The target was D-ribose pyranase from Aeromonas salmonicida: MKRGVLLNAPLSALVAQMGHTDEITVCDAGLPIPAGPERIDLALMAGTPNLQTVLKALLTDLVVEKVIMASEIKLISPDTHQALLDQIETHSLEQGKPIAIEYCLHEEFKTRSRQSKAIVRSGEITPYANLILCAGVAF

The starting antibody Fv, numbered sequentially along each chain, was: VH: QVQLQQSGAELVKPGASVKLSCKASGYTFTYYDIYWVKQRPGQGLEWIGEIDPQDGETNFNEKFKSKATLTVDKSSSTAYMQLSSLTSEDSAVYYCTRGYRMDYWGQGTLVTVSA VL: DIQMTQSPASLSVSVGETVTITCRASENVDGLLAWYQQKQGKSPQLLVYAASNLGDGVPSRFSGSGSGTQYSLKINSLQSEDFGSYYCQHGKGGTFTFGGGTKLEIK

Folding the sequences together gives this model.
Amino acid sequence: MKRGVLLNAPLSALVAQMGHTDEITVCDAGLPIPAGPERIDLALMAGTPNLQTVLKALLTDLVVEKVIMASEIKLISPDTHQALLDQIETHSLEQGKPIAIEYCLHEEFKTRSRQSKAIVRSGEITPYANLILCAGVAF
Amino acid sequence: QVQLQQSGAELVKPGASVKLSCKASGYTFTYYDIYWVKQRPGQGLEWIGEIDPQDGETNFNEKFKSKATLTVDKSSSTAYMQLSSLTSEDSAVYYCTRGYRMDYWGQGTLVTVSA
Amino acid sequence: DIQMTQSPASLSVSVGETVTITCRASENVDGLLAWYQQKQGKSPQLLVYAASNLGDGVPSRFSGSGSGTQYSLKINSLQSEDFGSYYCQHGKGGTFTFGGGTKLEIK
């Protein structure tokens, strides 16, 4: 049995393959997923797994230098927005390097997500609960 | 309206254990870790550890790893800290606080260890 | 472990003065530093996170600055409600260490 927090085989392989500036999109259940990126569908049912659970598993093994969210999350889903900021900032402490946080309009977010190495779908049902994680380096 | 309500003062004997509570309201309990901080009289602040309410995962200051046990009850939005094998060095005010920023703090629970 | 040295340990000042409190880390904390205020008999309250960001509702007379191993909290035009104790705190590496504190007293 694999040791550590992240047990999922596709996600483990994805994280191991991430180079500096490569991107992963982690999305809610409703985000349109384009052709191109690897689709990793973890959604079991509404709410399961939620976005924060998927992020916790990914972030345990990933150095992140930047996160991109849609600006609309601030107004439409403010409680989820604050919780995600706390989770990102907690990870910045654990990895020992700051994480830049950027916002763009949701339509631009969708266009940017086409460049991701993979798009990881959660069961999250909160509007605009989507992130692009930009990989950093440990050194 | 975020609130962390802590249990009342405790007077305990050396060698005993005590279990402190921290009840959260005004936000979604599973969204933020709960941190515990110690402050001895006339002294500064000392981090004890934290717990993720979603799955119960903990992270401790090495100094407190054998002293403190952290648990949560999601159904009551309550975090708990049990302190074991109490000595006079454990006499302090104990705070709970939420999240990386520690933006909301409980009112503190005074623990007095006296023979 | 990263040690935090706060200075001064105490300071007597008058209302209206400008105060600077410093915090030195034994190694680079990459701006992962916060400041807290504690009034006597009260819980700590967040002032600054990530070296320079003000917490919600914190008056603009407070500001944080610094990088690497050296950080400062500045209070412009001190008000009577500002006296109390101030603590810096780093969280780098998922461990948290507070400075020894600075007691700010009214002259």

Every structure here, and every gain, loss or lack of change in binding, was a computational estimate rather than a measurement.

The first mutant was heavy R101→Y, in CDR-H3, where the arginine formed a salt bridge with E89 on a target helix. Predicted binding was far weaker than for the starting design, which remained the running best. The mutant could not be placed reliably on the target, so its contacts were unknown. Tyrosine can donate a hydrogen bond to a carboxylate, but it has neither the charge nor the flexibility of arginine, and losing the ion pair was the likely cost.

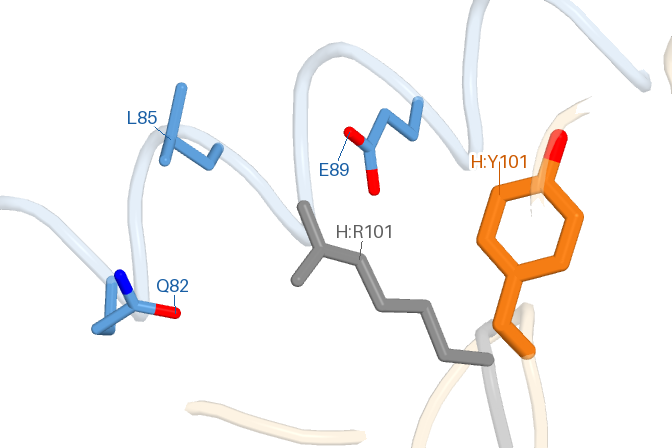
Heavy R101→Y is overlaid on the earlier design's pose near target Q82, L85 and E89, with the old side chain in gray, the new one in orange and target residues in blue. Each close-up shows one of several predicted models, with close polar atoms joined by dashes; only those that persist from model to model count as bonds in the text.

In CDR-L1, light L32→M replaced a leucine that lay against target L93 and G96, where a helix gives way to a loop. This was a better predicted binder and became the running best. Methionine kept those contacts and reached target K97 as well, although heavy Y100 lost its contact with target T90. The longer, unbranched side chain probably followed the loop surface more closely while staying nonpolar beside L93.

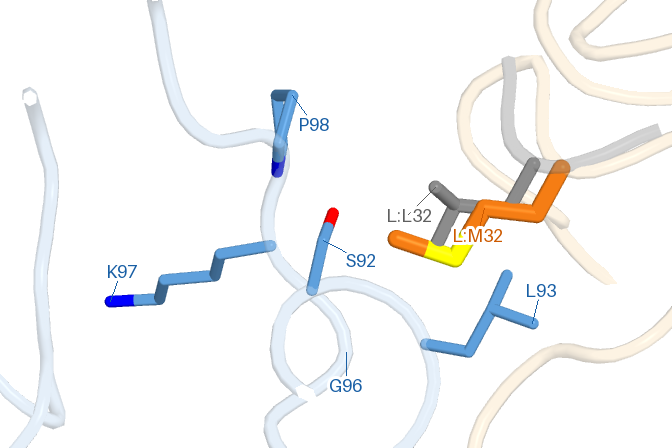
Light L32→M is shown with target S92, L93, G96, K97 and P98.

Heavy R101→Y was then tried with light M32 in place, again replacing the arginine paired with target E89. It scored far below the running best and was dropped. As before, no dependable model of the complex emerged. The gain on the light chain had apparently done nothing to make the salt bridge dispensable.

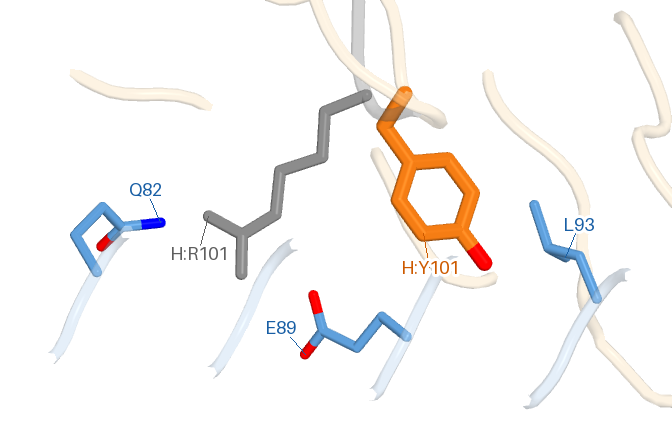
Heavy R101→Y is overlaid on the earlier design's pose beside target Q82, E89 and L93.

The substitution light F96→S changed a CDR-L3 phenylalanine whose ring rested on target L93. It was predicted to impair binding severely, and the phenylalanine stayed. The mutant's position on the target was uncertain, but a small, polar serine would be expected to leave a gap beside the leucine. That target residue was also contacted by light M32 and heavy Y100, so the ring probably completed a nonpolar enclosure built from both chains.

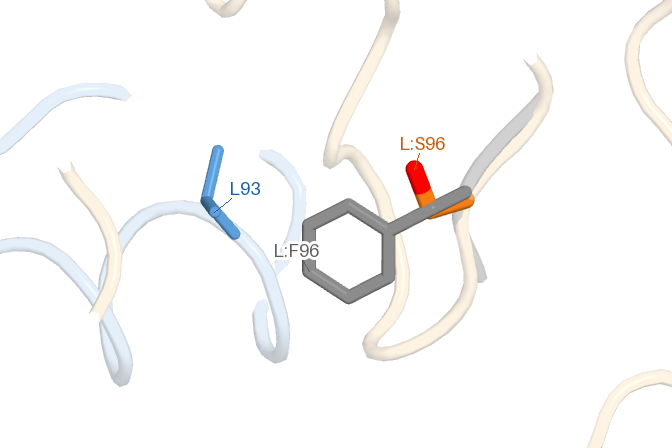
Light F96→S is overlaid on the earlier design's pose next to target L93.

Next came heavy Y31→K in CDR-H1, where the tyrosine leaned against target Q52 and A83. The modelled interaction got much weaker, and the running best was unchanged. There was no trustworthy pose to inspect. A flexible, charged lysine was presumably a poor stand-in for a broad ring lying across these uncharged residues.

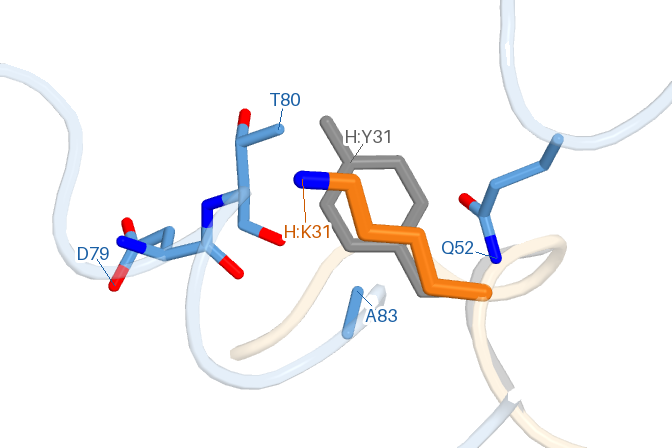
Heavy Y31→K is overlaid on the earlier design's pose among target Q52, D79, T80 and A83.

Light D30→N swapped an acid for its amide at a CDR-L1 position that only grazed target G96. Predicted binding was essentially unchanged, so the substitution was not carried forward. The asparagine did form a hydrogen bond to the backbone of G96, using a donor group that aspartate lacks. At the rim of an interface, such a bond may merely replace one to water and bring little net gain.

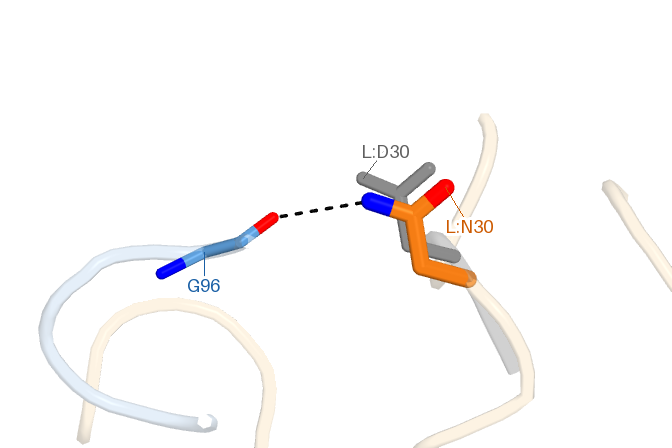
Light D30→N is shown beside target G96.

Light M32→R revisited the methionine that covered target L93, G96 and K97. The mutant was a far poorer predicted binder, and methionine was retained. No binding arrangement could be assigned with confidence. Arginine had the reach, but it would have brought a bulky positive group close to a leucine and a lysine. Since both leucine and methionine were accommodated here, the position seemed to call for nonpolar character as well as length.

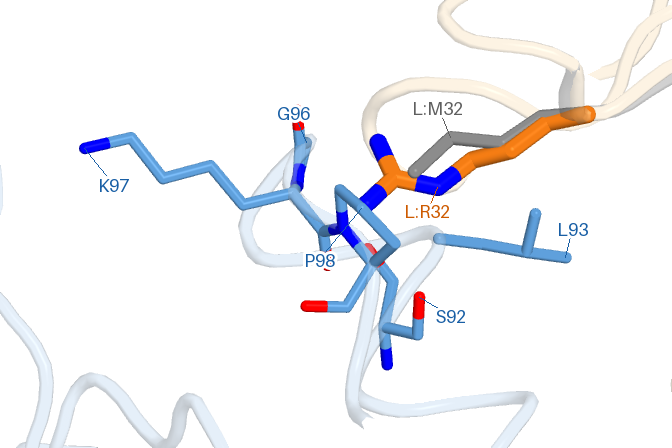
Light M32→R is overlaid on the earlier design's pose with target S92, L93, G96, K97 and P98.

Back in CDR-H1, heavy Y32→T replaced a tyrosine that sat against A83 and D86, about a turn apart on the target helix. It scored well below the running best, a large loss, and was discarded. The model was too uncertain to read contacts from. Threonine preserved a hydroxyl, but its short, branched side chain probably could not span the surface that the ring had covered.

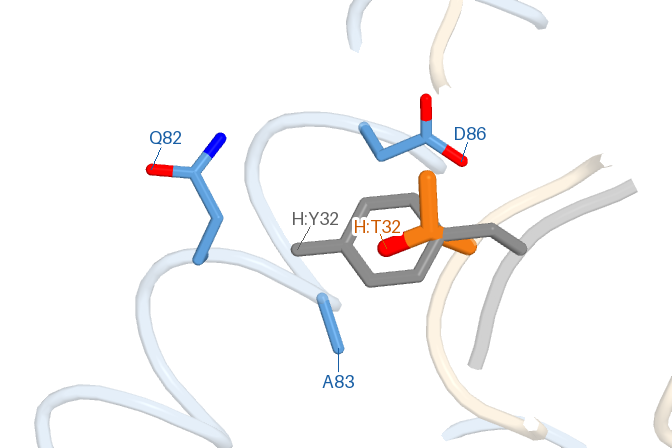
Heavy Y32→T is shown with target Q82, A83 and D86.

At the same position, heavy Y32→N put an amide in place of the ring contacting target A83 and D86. Predicted binding was much weaker, so tyrosine stayed. This complex also lacked a reliable pose. Asparagine could in principle hydrogen-bond to an aspartate, but this result and the threonine one suggested that a small polar group could not make up for the lost packing.

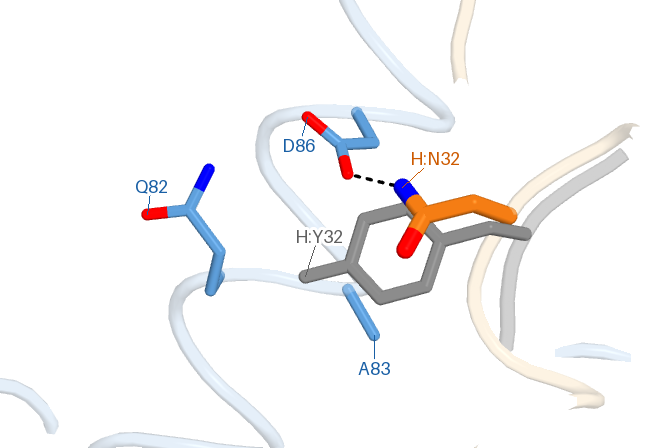
Heavy Y32→N is shown near target Q82, A83 and D86.

Heavy Y100→N made the same exchange in CDR-H3. This tyrosine lay along target D86, E89 and L93, with a hydrogen bond to E89 and another from its own backbone to D86. The substitution was predicted to improve binding greatly, and the mutant, still carrying light M32, became the running best. Asparagine kept the main-chain bond and the packing against E89 and L93. It gave up the hydrogen bond to E89 but gained bonds to both the side chain and the backbone of D86. The compact amide probably fitted close to the helix, where it could satisfy polar groups that the ring had only covered.

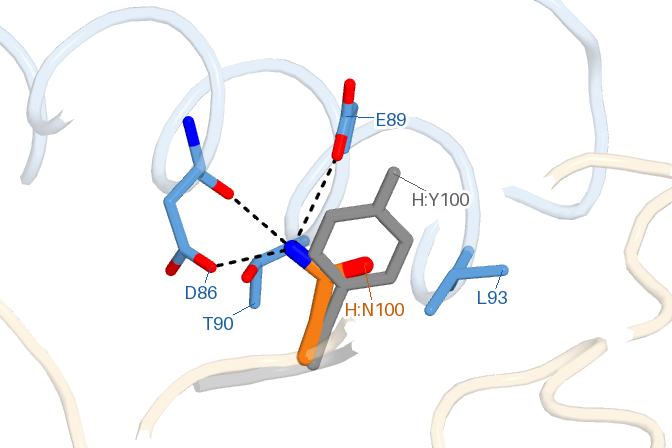
Heavy Y100→N is shown with target D86, E89, T90 and L93.

In this new background, heavy Y31→L replaced a tyrosine that contacted target D79 and A83 and made a backbone hydrogen bond to target Q52. The modelled interaction became far weaker, and the substitution was set aside. The mutant could not be positioned with any certainty. With both lysine and leucine faring badly, the position appeared to need something more particular to tyrosine, perhaps its flat ring or its hydroxyl.

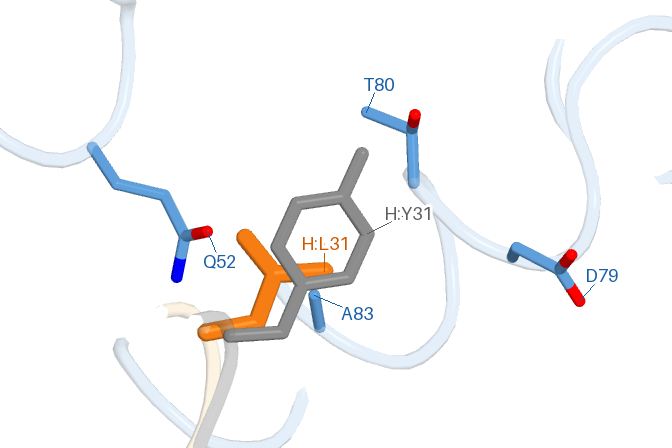
Heavy Y31→L is overlaid on the earlier design's pose among target Q52, D79, T80 and A83.

Heavy Y32→I offered a branched aliphatic side chain in place of the tyrosine on target A83 and D86. It was a poorer predicted binder and did not displace the running best. Isoleucine still touched D86 and picked up target Q82, but it no longer contacted A83. Nonpolar bulk apparently did not reproduce the way the ring lay along the helix.

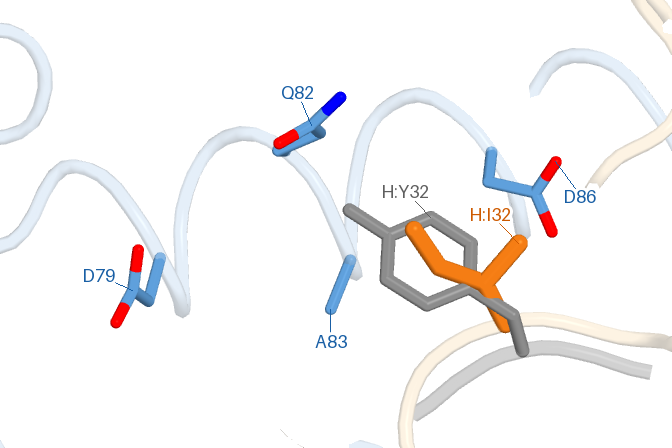
Heavy Y32→I is shown with target D79, Q82, A83 and D86.

Heavy Y32→K placed a positive charge at that same site over target A83 and D86. The mutant scored below the running best, and tyrosine was kept. Lysine stayed against D86 and formed a salt bridge with it, but lost A83. Next door, heavy Y31 traded its backbone hydrogen bond to target Q52 for simple packing. The ion pair evidently did not repay these changes, and all the replacements of heavy Y32 were consistent with a need for the ring's shape and reach.

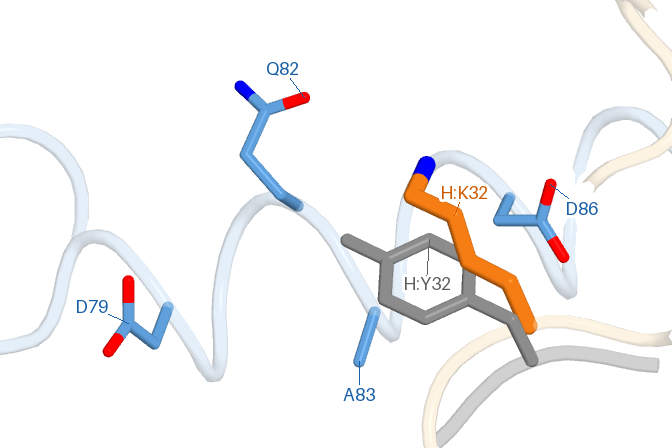
Heavy Y32→K is shown beside target D79, Q82, A83 and D86.

In CDR-H2, heavy D52→N neutralized an aspartate that, like heavy D55 and E57, formed a salt bridge with target K56. Predicted binding was weaker, and the aspartate was retained. Asparagine only brushed K56, and although an unfavorable approach of heavy E50 to target E94 disappeared, that did not compensate. Because the two side chains are nearly the same size, the charge was probably what mattered, even with other acids nearby.

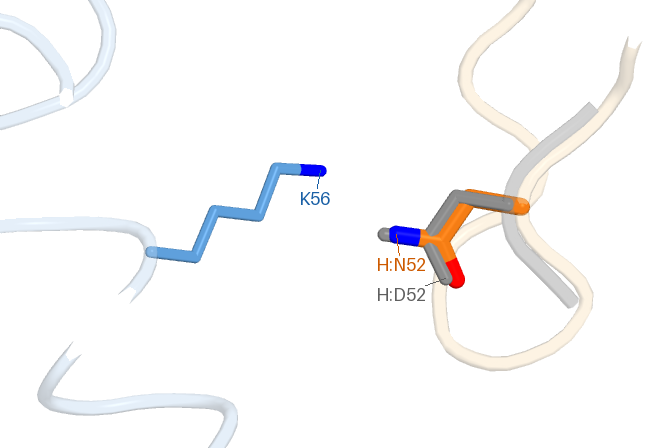
Heavy D52→N is shown next to target K56.

The best design overall combined light L32→M / heavy Y100→N. It scored far above the starting design, and its interface was modelled with confidence, with light M32 now also touching target P98.

Its sequence was: VH: QVQLQQSGAELVKPGASVKLSCKASGYTFTYYDIYWVKQRPGQGLEWIGEIDPQDGETNFNEKFKSKATLTVDKSSSTAYMQLSSLTSEDSAVYYCTRGNRMDYWGQGTLVTVSA VL: DIQMTQSPASLSVSVGETVTITCRASENVDGMLAWYQQKQGKSPQLLVYAASNLGDGVPSRFSGSGSGTQYSLKINSLQSEDFGSYYCQHGKGGTFTFGGGTKLEIK

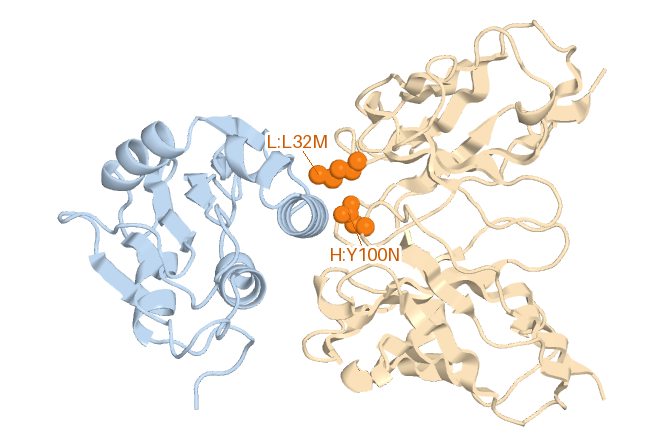
The whole final complex is shown with the target in pale blue, the binder in pale orange and the side chains that differ from the start as orange spheres.

Taken together, the predictions favored a binder that followed the target surface from D79 to L93 and on into the adjoining loop. They favored tyrosines at heavy 31 and 32 over target A83 and its neighbors, a compact amide at heavy 100 to hydrogen-bond with target D86, and arginine at heavy 101 opposite target E89. Around target L93 they favored nonpolar side chains, with phenylalanine at light 96 and a flexible methionine at light 32. Target K56 was better served by an acid than an amide at heavy 52. The backbone hydrogen bonds from light G93 and G94 to target L93, and the bond from heavy Q54 to target T53, were present in both the starting and final designs but went untested.

The predictions argued against removing the rings at heavy 31, heavy 32 or light 96, neutralizing heavy 52 or 101, and putting a positive charge at light 32. A new polar contact was not enough in itself, since an added hydrogen bond at light 30 made no appreciable difference and an added salt bridge at heavy 32 came with a net loss.